Mutational analysis of a minibinder against a head-tail joining protein

Target, a head-tail joining protein from a viral metagenome: MSEPAVLELELPLERFNMVAAGLQFVIGRPDTEEWLYLLWDKHFDEVLCRCGDMTARVKCVRVFYDDHIKLNKWRIELGKVIATENWGEANPVDIILESTVLG

Starting minibinder, 84 residues: SREEKILKIYIAFLESLLKKVSPENLDEVIEDFYEFFPGDADFDEIIKVINKTDDEDIAKLLKKIIKKKIKERKEELEELEKED

Backbone model:
């Protein structure tokens, strides 16, 4: 039996909310030795995103390197949100509107 | 409805992104757009020419595409609001 391979990421609140709501499909990371070590030739089944005590576990579609973009050349492509913890479940869209749109 | 709120979020994001577009800020705008809308055909065409085209012209193309996306989402929102 094998456990799913999980990539753990810390996200600022705005990005965490978009991921947890299923509205963000790619996370970019910089081309540094740290990220090369973490991502090069690795397979991940899931991405566990964190913001404080909140978590969002998301399917990992793939990790790839994109030379066409100058910033954050590592690309982590996300699938469906599997589960969240300590995140507001009722009307997650309203939470995002409060944080991103002047009302 | 939930669909109307999602469209409002998309519109707000795109309008914020449009304000950021400048020849000096292309990398951030491209990064944000790509993270939110991977696989967009109009955007992919810009990426193919980005190293062959002046930053000012790239900024103009980005503004045009983002304005198009905003217009499309506002039209969808108007249709949903009529059904209510």

The site combined nonpolar target residues, including M18, L23 and V93, with a strand at V26 to G28, a loop at I69 to N72, and the basic side chains R15 and R75. The starting binder met it mainly through helices 1 and 2. All structures and effects on binding were computed, and none was tested experimentally. Mutations were made in the binder, and each candidate was compared with its parent, the best design up to that point.

Checked in silico, E35L+F36Y+P38W looked like a wash. In the parent, E35 formed a salt bridge with target R15 and hydrogen-bonded to the target strand, F36 lay against target M18 and L23, and P38 against target F25 and V26. The candidate could not be placed reliably, so its tolerance of these changes went unexplained.

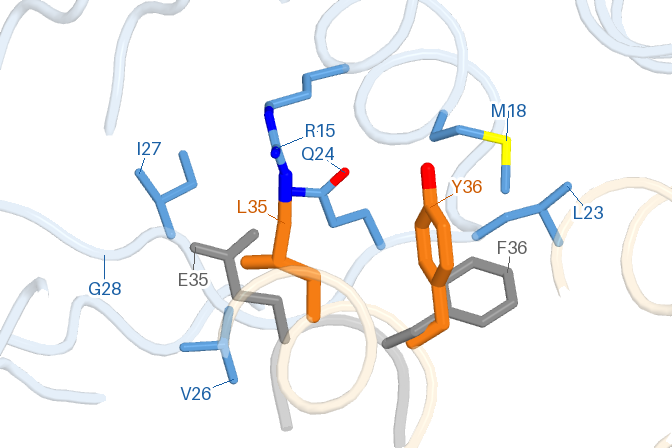
Binder E35L and F36Y near target R15, M18, L23 and V26, with old side chains gray, new ones orange and target residues blue. Each close-up shows one of several predicted models, with close polar atoms joined by dashes; the description keeps to bonds found in a majority of the models.

The predicted consequence of D27M+E31L+E35R was weakened binding. These helix 2 acids had faced basic target residues: D27 lay against K70, E31 paired with R75, and E35 with R15. No dependable pose emerged, but removing negative charge and adding arginine plausibly made a poor match for this surface.

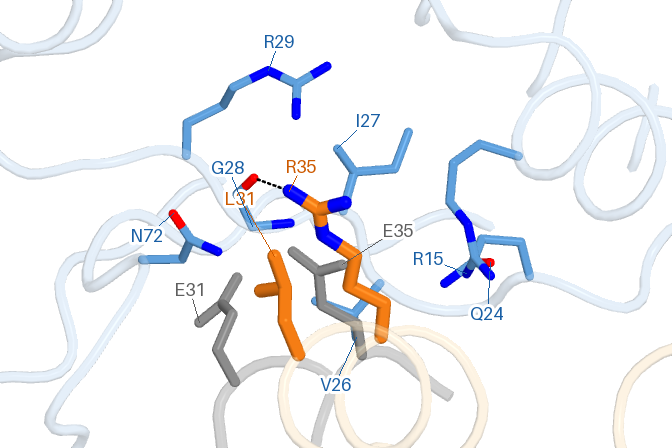
Binder E35R and E31L with target R15, Q24, V26 and N72.

The I9V+I30V+Y34K candidate was expected to keep the parent's affinity. I9 in helix 1 had nestled among target L23, V93, I96 and L97, Y34 had hydrogen-bonded to target D66, and I30 had no persistent partner. The new contacts were uncertain.

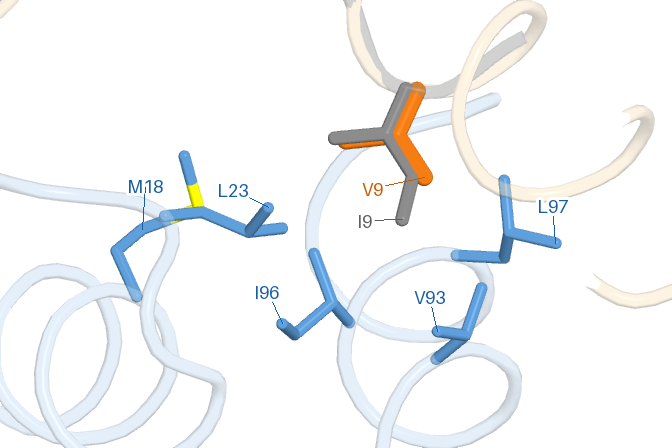
Binder I9V, superposed on the parent's pose, with target M18, L23, V93, I96 and L97.

By prediction, D27K+E35L+F36L probably bound about as well as the parent. It reversed a charge beside target K70, removed the acid paired with target R15, and shrank the hydrophobic group at target M18 and L23. Its placement was unresolved, but E35L had again appeared in the starting design without a net penalty.

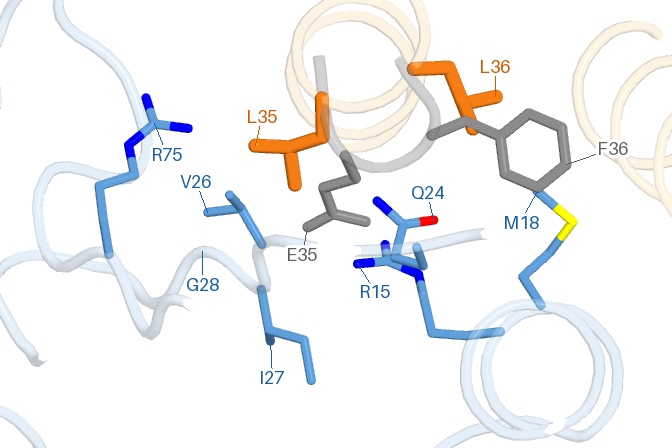
Binder E35L and F36L with target R15, M18, Q24 and V26.

Calculations for K5R+L17R gave tighter binding, and it became the parent. L17 had made no lasting contact, whereas R17 formed a salt bridge with target E14, despite the like charge of target R15 nearby. R5 lost the lysine's bridge to target D94 and only grazed target G88, P92 and V93. Binder I9 and Y10 gained packing against target N17 and M18, respectively. The new bridge was a plausible contributor, although neither mutation was tested alone.

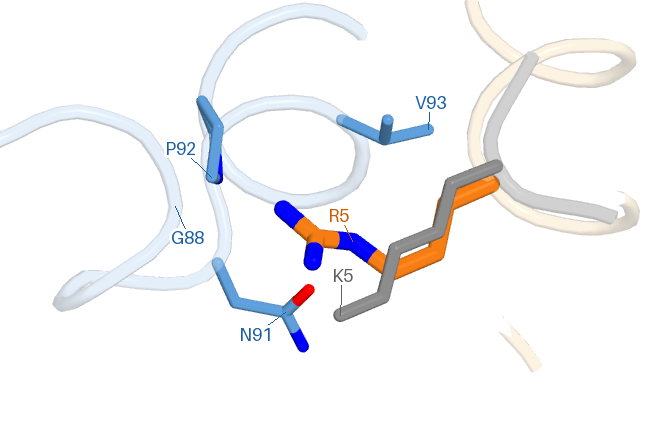
Binder K5R with target G88, N91, P92 and V93, the old binder superposed on the new pose.

Binding was modeled for Y10M+E35R, which hurt it severely. Y10 had covered target M18 and L23, and E35 had paired with target R15. Lost aromatic packing and charge repulsion were both possible causes, with no trustworthy pose to distinguish them.

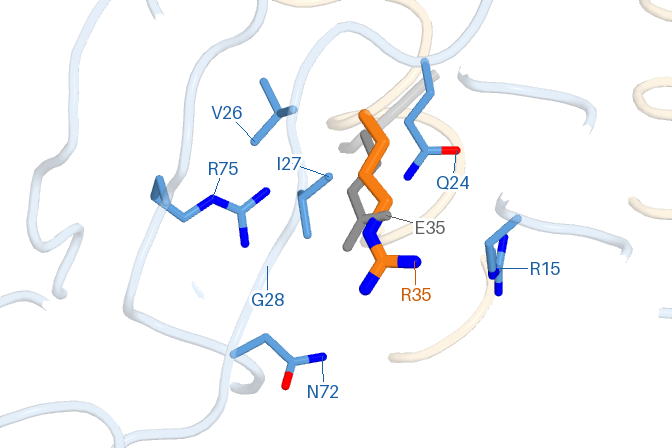
Binder E35R with target R15, Q24, V26 and R75.

In silico, I9V+E31N+E35D looked like a downgrade. I9 had contacted target N17, W87 and V93, while E31 and E35 had bridged to target R75 and R15. All three replacements were shorter and may have fallen short of these partners, although the geometry remained undetermined.

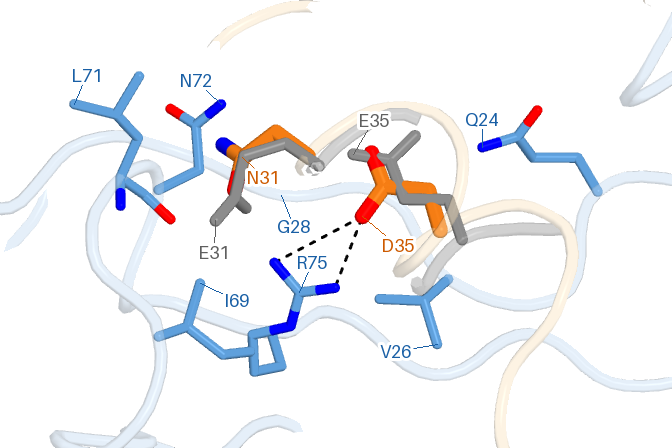
Binder E35D and E31N with target Q24, V26, L71, N72 and R75.

The computed consequence of A12G+E31R was weaker binding. A12 had only skimmed the target, whereas E31 had engaged target R75 and the backbone of target N72. The pose was unreliable, but arginine could have repelled target R75, and glycine could have destabilized helix 1.

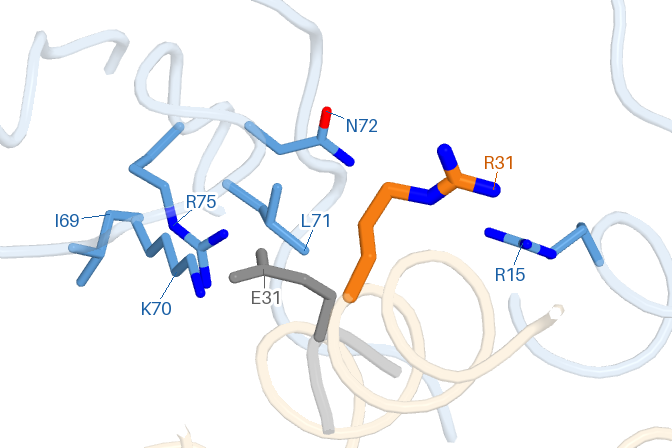
Binder E31R with target R15, L71, N72 and R75.

The I9T+D27V candidate was predicted to lose affinity. It put a smaller, polar residue where I9 had met target W87 and V93, and removed the acid bridging to target K70. Either change could have mattered, and modeling did not settle the new arrangement.

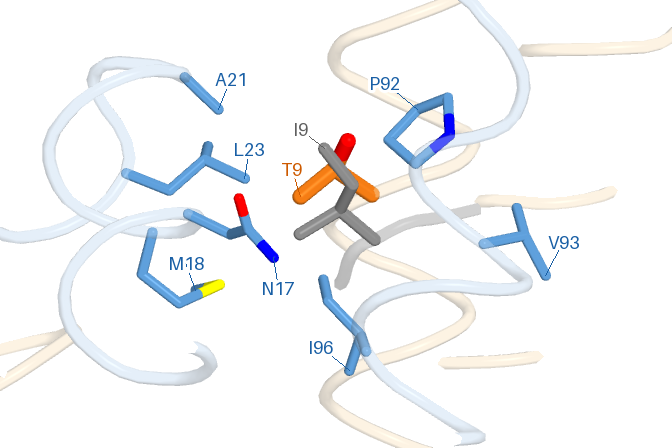
Binder I9T with target N17, M18, L23 and V93.

According to the model, K8R+I9N probably bound far worse. Both original residues had rested against target V93. Since K8R conserved charge, a polar amide in the largely nonpolar setting of I9 seemed the likelier cause, an inference made without a secure pose.

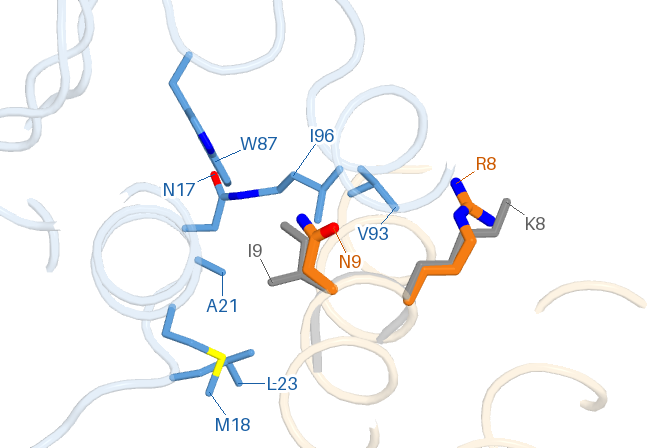
Binder I9N and K8R, superposed on the parent's pose, with target N17, M18, W87 and V93.

Calculations for A12R+F36T gave much tighter binding, and both mutations were carried forward. R12 only brushed target E14. T36 kept the phenylalanine's contacts with target M18 and Q24 but not with target R15. Binder E35 regained a backbone hydrogen bond to target V26 that had disappeared with K5R+L17R, while I9 reached target M18 and E31 reached target I69. The bridges from E31 to target R75 and from E35 to target R15 were lost. A smaller residue at 36 may have let helix 2 settle against the target strand.

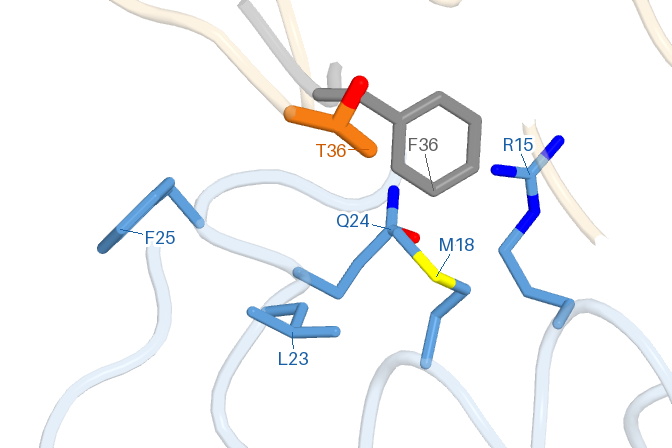
Binder F36T with target R15, M18, L23, Q24 and F25.

Binding was modeled for D27Y+D44R, which hurt it greatly. D27 had bridged to target K70 and leaned on target L71, whereas Y27 scarcely reached K70. Position 44, in helix 3, had no stable target contact before or after. Binder E35 lost its bridge to target R75 and its backbone bond to target F25, suggesting a disturbance beyond the mutated sites.

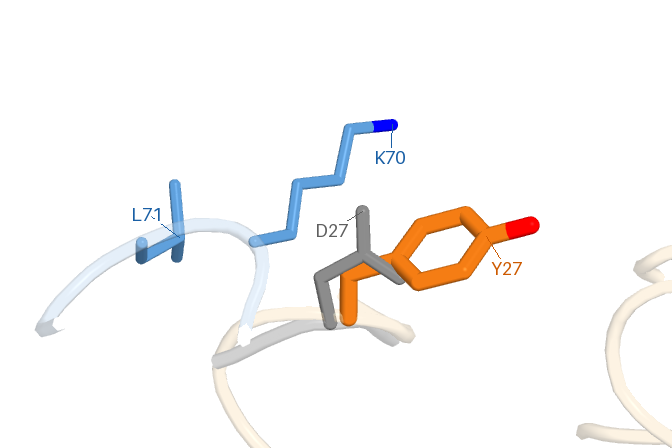
Binder D27Y with target K70 and L71.

Checked in silico, I6V+D27Y+F37K looked like an upgrade and became the parent. V6 retained the isoleucine's packing against target A21 and L23, and loop position 37 remained without a steady partner. This time Y27 lay against both target K70 and L71, and E31 gained a hydrogen bond to the target K70 backbone. The opposite outcomes of the D27Y candidates showed that the accompanying mutations mattered, although the contacts did not reveal how.

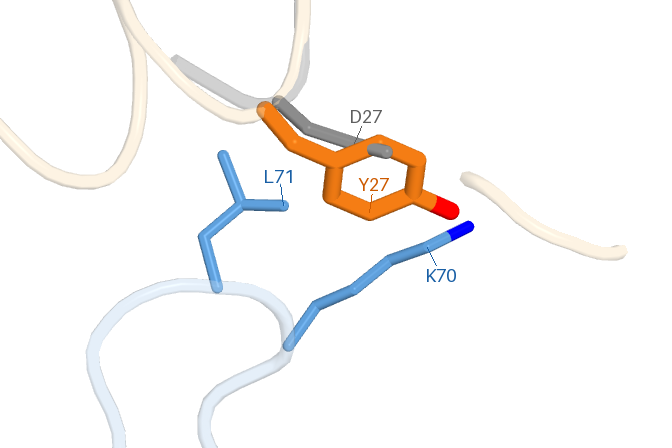
Binder D27Y beside target K70 and L71.

The predicted consequence of E31D+E35Q was weakened binding. E31 had hydrogen-bonded to the backbone of target K70, L71 and N72. The shorter D31 instead bonded to target N72 and bridged to target R75. Q35 kept the bonds to the target backbone but lost the glutamate's bridge to R75. The replacement bridge apparently did not compensate for these losses.

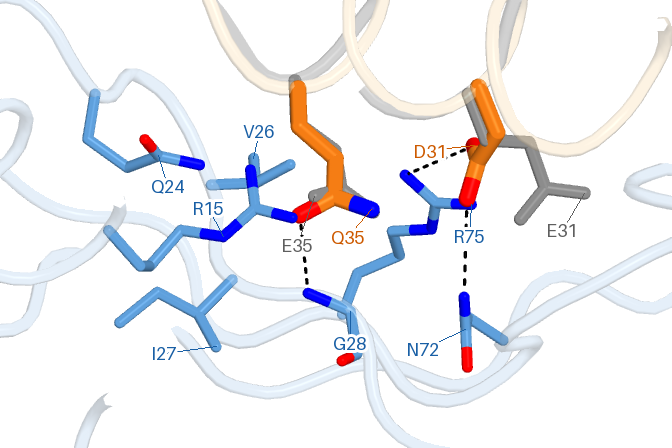
Binder E35Q and E31D with target V26, G28, N72 and R75.

The E35Q+N51K candidate was expected to lose much affinity. Q35 retained backbone pairing with target F25 and V26 and bonded to target Q24, but gave up target G28 and R75. Neither residue at 51 engaged the target consistently. Loss of the charge at 35 was a likely factor, along with reduced packing by binder I9, Y27 and E31.

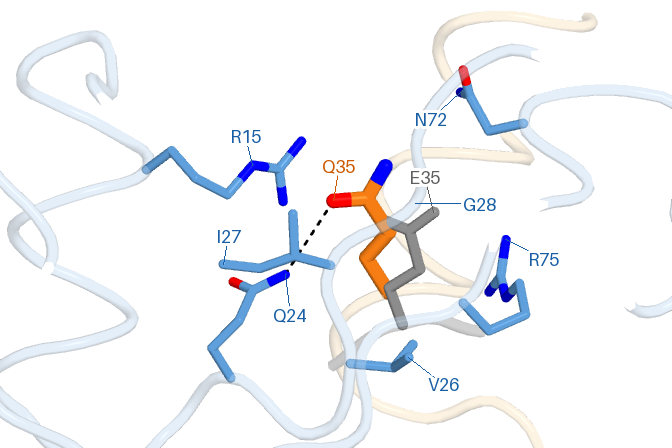
Binder E35Q with target Q24, V26, I27, G28 and R75.

By prediction, Y10M+S16R probably bound worse. R16 replaced the serine's hydrogen bond to target E14 with a salt bridge, while M10 kept target L23 but lost target M18. Binder I9 also lost that methionine, and P38 lost target F25. The poorer nonpolar packing may have outweighed the added charge pair.

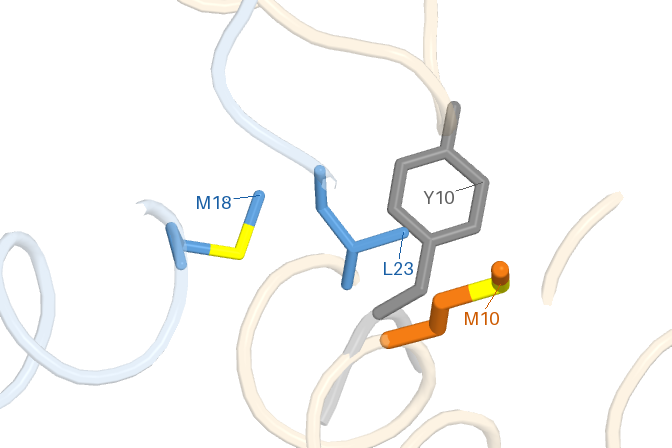
Binder Y10M with target M18 and L23.

Calculations for R2Y+R12D gave essentially unaltered binding. Both old and new residues were peripheral, with position 2 grazing target A20 and A21, and position 12 grazing target E14. This probably explained why even a charge reversal was tolerated.

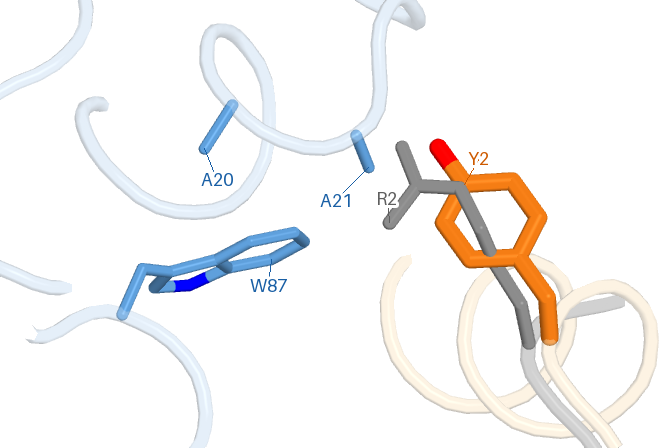
Binder R2Y with target A20, A21 and W87.

Binding was modeled for R2Q+R12E, which neither helped nor hurt. Q2 lost the arginine's faint contacts, and E12 remained marginally in touch with target E14. The repeated tolerance of an acid at 12 hinted that the earlier predicted gain from A12R+F36T owed more to the threonine.

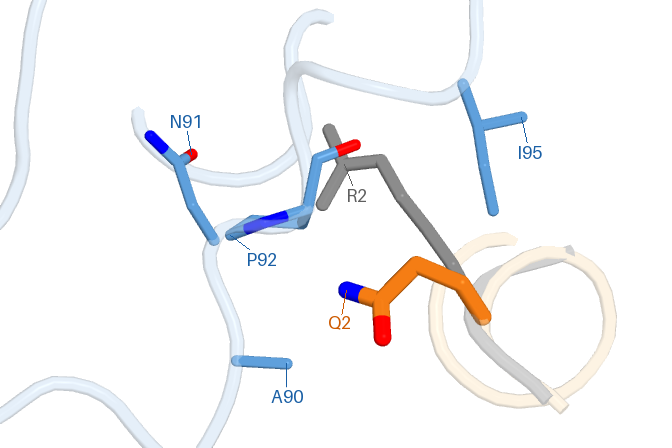
Binder R2Q with target A90, N91, P92 and I95, the old binder superposed on the new pose.

In silico, E28D+E35N looked like a large downgrade. Position 28 made only glancing contact with target L71 in either form. N35 preserved backbone pairing with target F25 and V26, but lost the bond to target G28 and offered target R75 a hydrogen bond in place of a salt bridge. Its shorter, neutral side chain was the more probable cause.

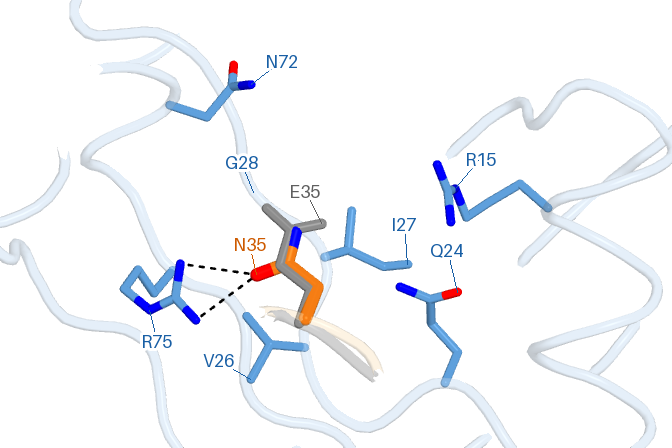
Binder E35N with target V26, G28, N72 and R75.

The best design carried K5R+I6V+A12R+L17R+D27Y+F36T+F37K. It was predicted to bind far better than the starting design, with a confidently modeled interface.

Final sequence: SREERVLKIYIRFLESRLKKVSPENLYEVIEDFYETKPGDADFDEIIKVINKTDDEDIAKLLKKIIKKKIKERKEELEELEKED

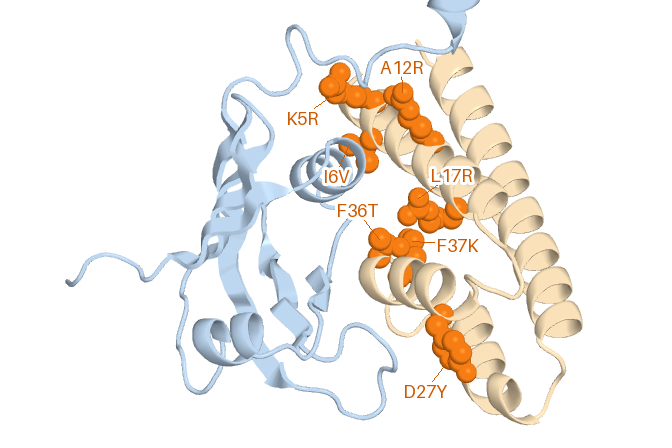
The final complex, with the target pale blue, the binder pale orange and side chains that differ from the start shown as orange spheres.

Overall, the predictions favored a binder with glutamates on helix 2 and nonpolar packing from helix 1, although every preference was inferred from combined mutations. E31 supplied the reach to hydrogen-bond the backbone of target K70 to N72, and E35 joined backbone pairing at target F25 and V26 to a salt bridge with target R75. On helix 1, V6, I9, Y10 and F13 covered the patch formed by target M18, A21, L23 and W87. Around these, the favored design placed R17 against target E14, D32 against target R15, a compact T36 on target M18 and, depending on the accompanying mutations, Y27 along target K70 and L71.

The predictions disfavored arginine at binder position 31 or 35, polar residues at 9 and methionine at 10. Shortening or neutralizing either glutamate accompanied predicted losses in the improved parents, even though E35L had been tolerated in the starting design. Peripheral binder positions 2 and 12 accepted varied side chains with little predicted effect.